Engineer: A glutamate with a second glutamate right beside it marks this site on the 2-oxoglutarate carboxylase large subunit from Bacteroidia. The binder is an antibody Fv, numbered sequentially along each chain.

The target is: MEKKHQQEEYVDFVVTARKYKTLLTAKYKSRPMWHKPSAGDVVSHLPGTIIKIMVEEGQAVEAGQLLLIHEAMKMQNRVVAPISGVVVELNVKEGDKITKNHLMVKIESK

The starting design is: VH: EVQLVQSGAEVKKPGSSVKVSCKASGYTFTDYVISWVRQAPGQGLEWMGVINLAMGIINYAQKFQGRVTITADESTSTAYMELSSLRSEDTAVYYCARRPITDPMGYDYWGQGTLVTVSS VL: NFMLTQPHSVSESPGKTVTISCTRSSGGKTIGIVQWYQQRPGSAPTTVIYEDDKRPSGVPDRFSGSIDSSSNSASLTISGLKTEDEADYYCQSRDTSTKAGVFGGGTKLTVL

In silico complex, binder last:
């Protein structure tokens, strides 16, 4: 059986990285972990303002369902669920000014 | 038939605690969240908090934070609301209400209400 | 917490139309999803509108809801008023910063 390293191609913050994790293990683990991307991660692509939120944590949603309205560059953008599942994180509030690459919603599939 | 049946009226002294139960029947308990809402005599509705047992999520209104505890028991399909350090202004009818986990705010069934009277 | 302001009372004759407003107190923030509840004396509330403008099964279509984003308000409109519509009406919306379900102060509808 082939031995598998989980850090290659960045399959995980540990798994997708190269095989040099042991050199940095103690120092790396004491810092906040960067967030591993998944299919249910809803991340902002532009800075902007959260105008209206249509969902809550614990809510079951279907792919394509409207989650929130994000105003960027004076345009209101409909942010929809990329997959069906349950909203396990809602990291924004109406009126929030958010940066690019902010994890707004996390959905876990059922 | 969907039902939310609450415990009976209670008379309490200031400084004591009350625990109101809300027994659900006729549906899958964990497909819904339970909210608690009270109404003082002649006054409007006041939201107290919510439990989503399936997700382990509990939220309280800031006014009641530290005095209210909302729990639920899936095996008996019963939700509970406990309010401590009672004062006369806590005299109210206490309601439980359910909504589907697919709907963020739409209550479709309410319990009959439980009158809690706080008097010395 | 924000506040939802409703008129204290409204009245209208049978067969006429009444509109009950619900205005969010904070300027600059959009009113969220709004529900409307009817409460007759001595009874638990019942839902007449959810998700701004949707009616539960069994609620007559003479009940309607709307949102006016420019005034940061919601409205419940009851057409063809009947004496049985005499009740207290409450709006509700979620405060997403505190995760609380905020109720308006309530409106007493009298049908004369």
């Amino acid at each position: 059986m082939e031995k598998k390293h989980q850090q290659e191609e960045y399959v995980d913050f540990v798994v997708t990285a190269r095989k040099y994790k042991t050199l940095l293990t103690a120092k790396y683990k004491s810092r906040p972990m960067w967030h591993k991307p998944s299919a249910g991660d809803v991340v902002s692509h532009l800075p902007g303002t959260i105008i209206k939120i249509m969902v809550e944590e614990g809510q079951a949603v279907e792919a394509g369902q409207l989650l929130l309205i994000h105003e960027a560059m004076k345009m209101q953008n409909r942010v929809v669920a990329p997959i069906s599942g349950v909203v396990v994180e809602l990291n924004v509030k109406e009126g929030d000014k958010i940066t690019k690459n902010h994890l707004m919603v996390k959905i876990e599939s059922k | 038939e969907v039902q939310l049946v609450q415990s009976g009226a209670e008379v309490k002294k200031p400084g004591s605690s009350v625990k109101v139960s809300c027994k659900a029947s006729g549906y899958t308990f964990t497909d819904y969240v339970i909210s608690w809402v009270r109404q003082a005599p002649g006054q409007g509705l006041e939201w107290m908090g919510v439990i989503n047992l399936a997700m382990g999520i509990i939220n309280y209104a800031q006014k009641f934070q530290g005095r209210v505890t909302i729990t639920a028991d899936e095996s008996t399909s019963t939700a509970y609301m406990e309010l401590s350090s009672l004062r006369s202004e806590d005299t109210a009818v206490y309601y439980c209400a359910r909504r589907p986990i697919t709907d963020p705010m739409g209550y479709d069934y309410w319990g009959q209400g439980t009158l809690v009277t706080v008097s010395s | 917490n924000f506040m939802l302001t409703q008129p204290h009372s409204v009245s209208e004759s049978p067969g006429k139309t009444v509109t009950i407003s619900c205005t969010r107190s904070s300027g600059g923030k959009t009113i969220g999803i709004v529900q409307w509840y009817q409460q007759r004396p001595g009874s638990a509330p019942t839902t007449v509108i959810y998700e701004d403008d949707k009616r539960p099964s069994g609620v007559p279509d003479r009940f309607s809801g709307s949102i006016d984003s420019s005034s940061n308000s919601a409205s419940l409109t009851i057409s063809g008023l009947k004496t049985e519509d005499e009740a207290d009406y409450y709006c509700q919306s979620r405060d997403t910063s505190t995760k609380a379900g905020v109720f308006g102060g309530g409106t007493k509808l009298t049908v004369l």

Analyst: That glutamate is target E56, in a loop with E57. Every structure and binding effect here comes from computation, not experiment.

Engineer: Light-chain G32 grazes target K52 and E94, while light-chain T96 rests on I53 and hydrogen-bonds to the E94 backbone. How does G32M/T96I affect the bound state?

Analyst: It is predicted to be destabilised, with no reliable pose. Isoleucine lacks threonine's hydroxyl and methionine needs more room than glycine, so either could be responsible.

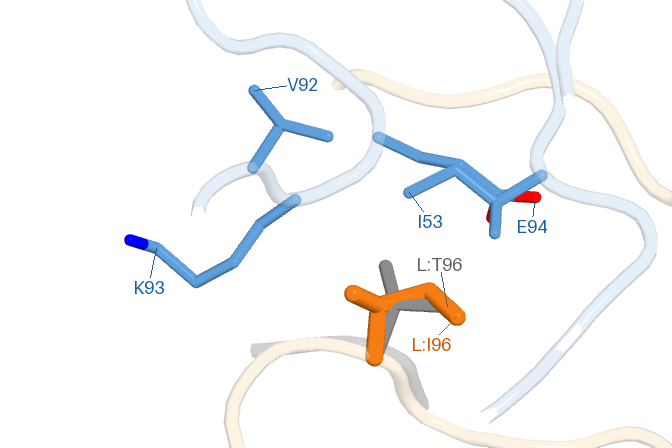
Light-chain T96I near target I53, K93 and E94, with the old side chain gray, the new one orange and target residues blue. These views use one predicted model apiece and draw its polar contacts as dashes; a bond that most other predictions lack is treated as absent in the text.

Engineer: Heavy-chain I57 lies against target E57, heavy-chain P104 skims M54, E56 and Q59, and light-chain R94 leans on E56. Characterise heavy-chain I57K/P104G with light-chain R94Y.

Analyst: Impaired binding is predicted, and the new contacts are uncertain. Glycine may loosen CDR-H3, while tyrosine removes a positive charge beside E56.

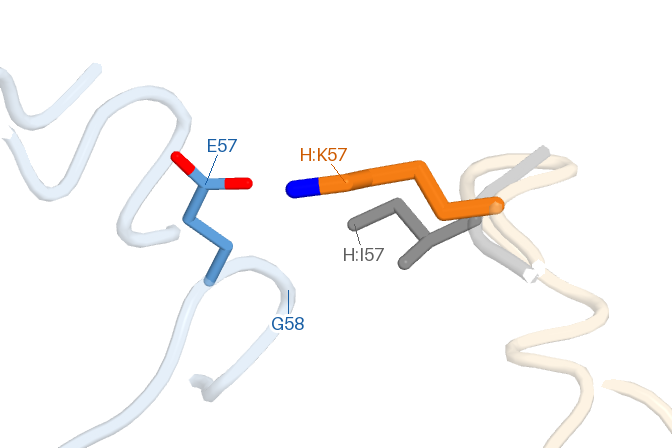
Heavy-chain I57K beside target E57 and G58.

Engineer: Heavy-chain I101 hydrogen-bonds to target A60, backbone to backbone, and light-chain I33 touches target M54. What happens to affinity with I101Y/I33L?

Analyst: Predicted affinity falls, and no dependable pose emerges. A backbone bond needs no particular side chain, so altered bulk or shape may be the trouble.

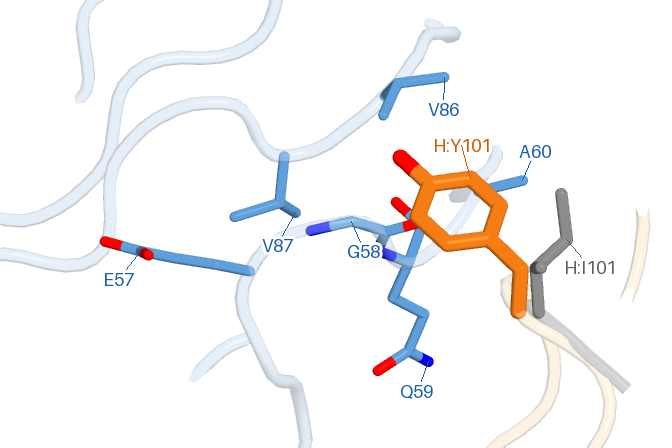
Heavy-chain I101Y near target Q59, A60 and V86.

Engineer: Heavy-chain P104 and light-chain R94 both sit by target E56. Is P104K/R94M a help, a hindrance or neither?

Analyst: A predicted hindrance, so the start remains the running best. The geometry is unresolved, but the added lysine may not compensate for losing arginine's charge and proline's rigidity.

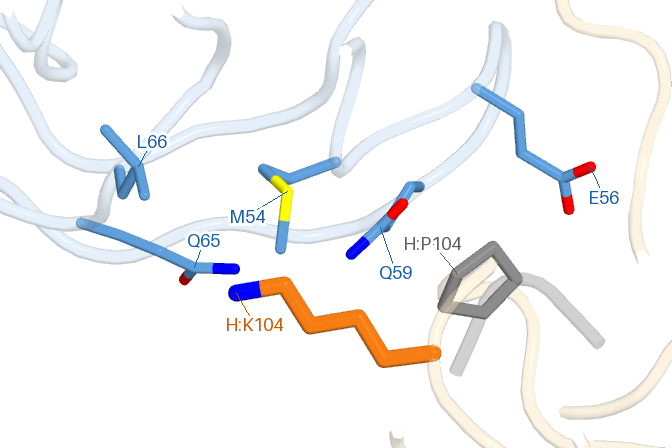
Heavy-chain P104K near target M54, E56 and Q59.

Engineer: Light-chain K29 only brushes target E94, and light-chain G101 has no lasting contact. Is binding better or worse with K29S/G101Y?

Analyst: Far better, by prediction, and this becomes the running best. S29 hydrogen-bonds to the target's E94 backbone, and Y101 to E56. Light-chain I33 also gains contact with target K52, and light-chain T96 a hydrogen bond to E94. The added bonds probably secure both target loops, though neither substitution can be credited alone.

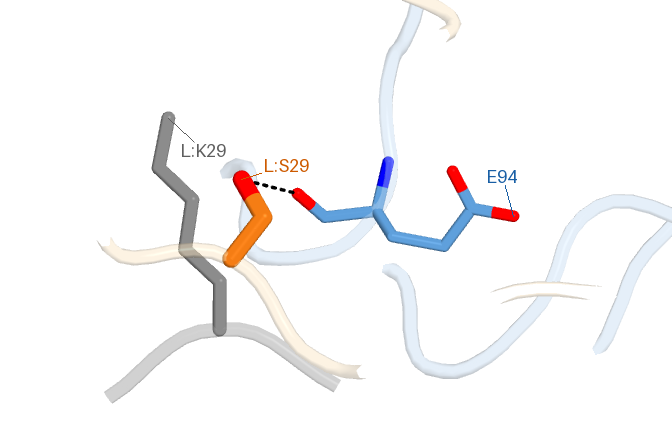
Light-chain K29S beside target E94.

Engineer: Heavy-chain M55 covers target G58 and V86, heavy-chain D103 grazes Q59, and light-chain I33 meets K52 and M54. M55Y/D103R/I33V: good or bad for binding?

Analyst: Good: predicted affinity rises, and all three carry forward. The pose shifts, and light-chain T96 now lies against target E94, bonding to its backbone instead. The substituted residues keep their partners, so contacts leave the gain unexplained, though arginine may suit the acidic neighbourhood better than aspartate.

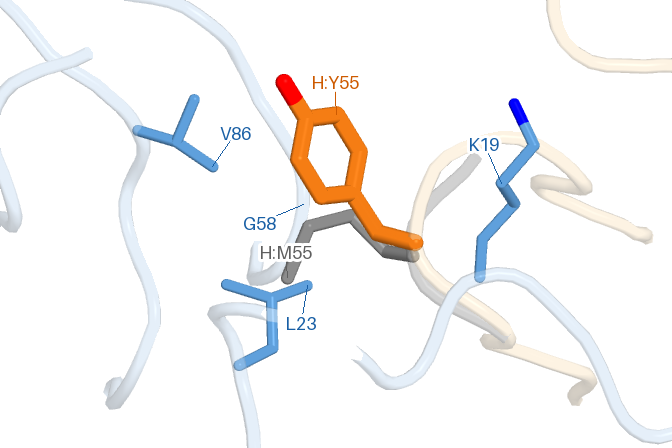
Heavy-chain M55Y near target G58 and V86.

Engineer: Heavy-chain R99 forms a salt bridge with target E56, while light-chain S29 touches E94 and bonds to its backbone. What does R99Y/S29I do to the bound state?

Analyst: The modelled complex is greatly destabilised and has no clear arrangement. Tyrosine cannot form the salt bridge and isoleucine has no hydroxyl, so two polar anchors may go at once.

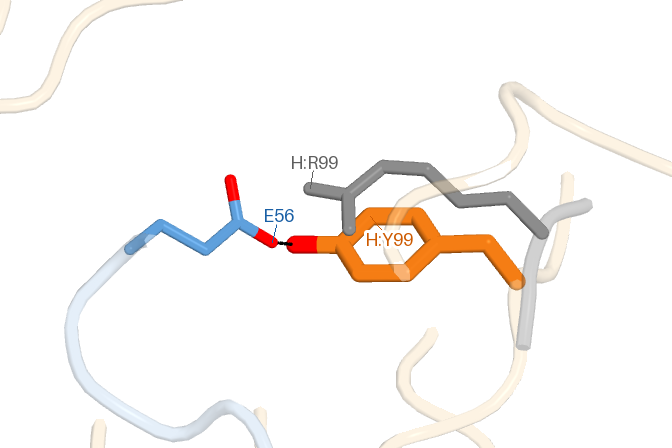
Heavy-chain R99Y beside target E56.

Engineer: Heavy-chain Y55 sits on target G58 and V86, and light-chain S97 on K93. Characterise the outcome of Y55M/S97R.

Analyst: Improved binding is predicted, making this the running best. The pose moves, yet both positions keep their partners. Arginine might offer K93 a longer surface or favour the nearby acidic E94, but the contacts do not establish a cause.

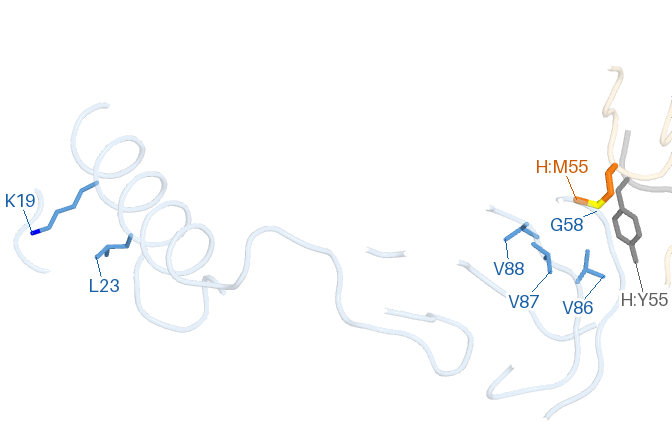
Heavy-chain Y55M near target G58, V86 and V88.

Engineer: Heavy-chain I57 rests against target E57, and heavy-chain R103 skims E56 and Q59. Describe the affinity change with I57R/R103S.

Analyst: Predicted affinity falls, even though R57 adds a salt bridge to E57 and a hydrogen bond to the target's V88 backbone. Heavy-chain M55 loses target V86, and light-chain R94 gains contact with E56 but loses a bond to the I53 backbone. Those losses, or removing R103's charge, may outweigh the gains.

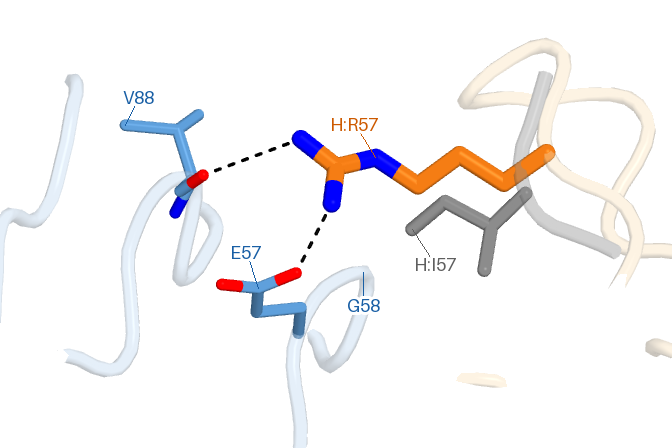
Heavy-chain I57R near target E57, G58 and V88.

Engineer: Light-chain G32 lightly touches target K52 and E94. Light-chain T96 nestles among I53, K93 and E94, bonding to the E94 backbone. Your verdict on G32K/T96Q?

Analyst: A large predicted hindrance, with no trustworthy pose. Both side chains grow, so crowding is plausible, as in the earlier variant at these positions.

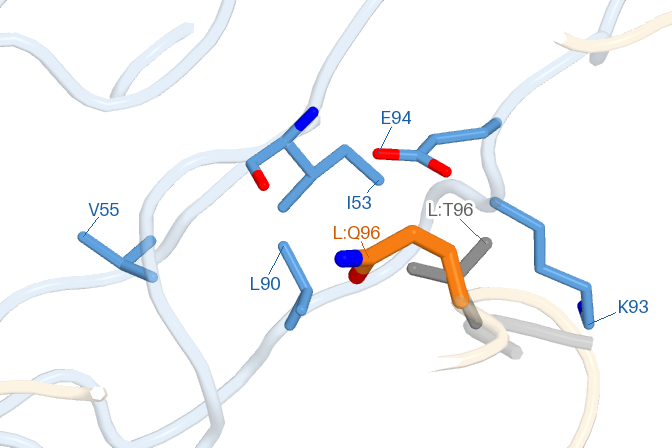
Light-chain T96Q near target I53, K93 and E94.

Engineer: Heavy-chain M55 touches target G58 and V86, light-chain R94 bonds to the I53 and V55 backbones, and light-chain T96 holds E94 and its neighbours. Is binding better or worse with M55R/R94Y/T96S?

Analyst: Far worse, by prediction. R55 keeps only V86. Y94 turns to target E56 and the E57 backbone, and S96 to L90 and the V92 backbone. Light-chain K99 settles against E57 as heavy-chain I57 leaves it. The new backbone bonds may be poor replacements, but the three effects cannot be separated.

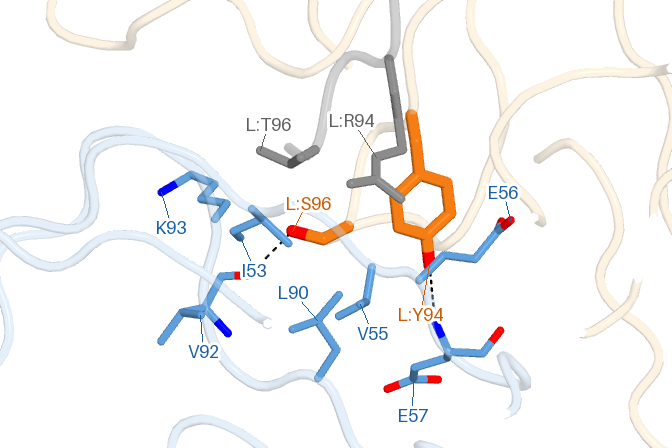
Light-chain R94Y/T96S near target I53, V55, E56, E57, L90 and V92.

Engineer: Light-chain V33 contacts target K52 and M54, and light-chain K99 forms a salt bridge with E57. V33L/K99E: good or bad?

Analyst: Bad: predicted binding drops sharply, leaving the placement uncertain. Glutamate probably repels E57, and leucine may fit less well than a beta-branched residue.

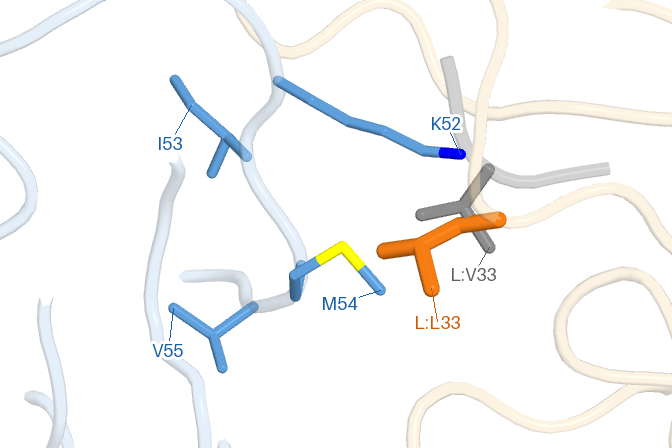
Light-chain V33L near target K52 and M54.

Engineer: Heavy-chain N52 grazes target G58, and light-chain D52 forms a salt bridge with target K52. How does the bound state respond to heavy-chain N52Q with light-chain D52W?

Analyst: It is predicted to be strongly destabilised. There is no credible pose to inspect, but replacing a charge partner with a bulky ring is a likely cost. Glutamine may contribute too.

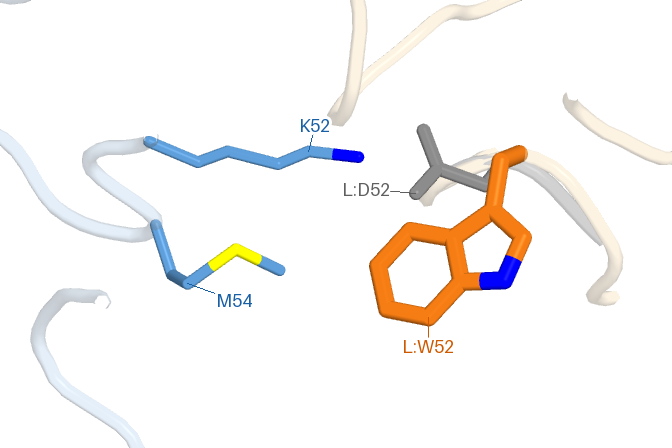
Light-chain D52W near target K52 and M54.

Engineer: Heavy-chain M55 lies over target G58 and V86, and heavy-chain R103 brushes E56 and Q59. Characterise M55Y/R103Q.

Analyst: Predicted binding is essentially unchanged, so the running best stays. Y55 keeps both partners, while Q103 has no steady contact. Heavy-chain P104 gains packing against target Q59, and light-chain S29 loses its packing against E94. The substitutions may be tolerated, or their effects may cancel.

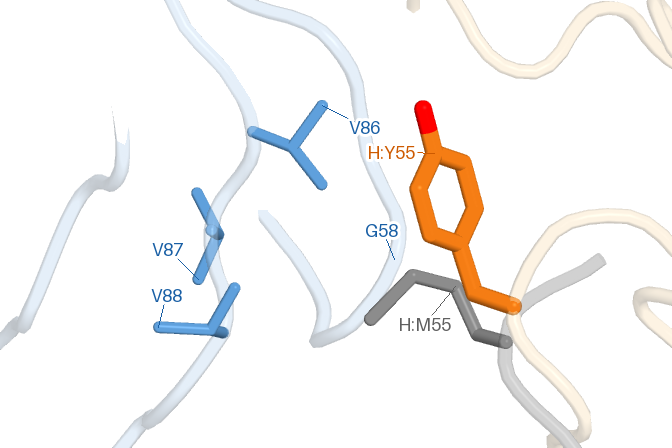
Heavy-chain M55Y near target G58, V86 and V88.

Engineer: Which design comes out best overall?

Analyst: The one carrying heavy-chain D103R and light-chain K29S/I33V/S97R/G101Y. It is predicted to bind far better than the start, with a confidently modelled interface.

Its sequence is: VH: EVQLVQSGAEVKKPGSSVKVSCKASGYTFTDYVISWVRQAPGQGLEWMGVINLAMGIINYAQKFQGRVTITADESTSTAYMELSSLRSEDTAVYYCARRPITRPMGYDYWGQGTLVTVSS VL: NFMLTQPHSVSESPGKTVTISCTRSSGGSTIGVVQWYQQRPGSAPTTVIYEDDKRPSGVPDRFSGSIDSSSNSASLTISGLKTEDEADYYCQSRDTRTKAYVFGGGTKLTVL

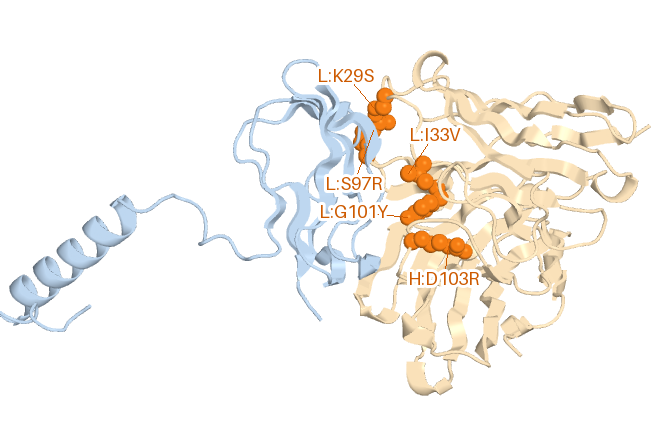
The whole final complex, with the target pale blue, the binder pale orange and side chains that differ from the start as orange spheres.

Engineer: What does this target want from a binder?

Analyst: The predictions favour matched charges: heavy-chain R99 for target E56, light-chain K99 for E57, and light-chain D52 for K52. They also favour hydrogen bonding, from light-chain Y101 to E56, and from light-chain R94 and T96 and the heavy-chain I101 backbone to the target's backbone. For packing, they favour a small serine at light-chain 29, a beta-branched residue at light-chain 33, methionine or tyrosine at heavy-chain 55, and isoleucine at heavy-chain 57.

Because substitutions come in groups, these preferences are inferences. They argue against breaking the salt bridges, enlarging light-chain G32 and T96, or adding a contact at the expense of existing backbone bonds.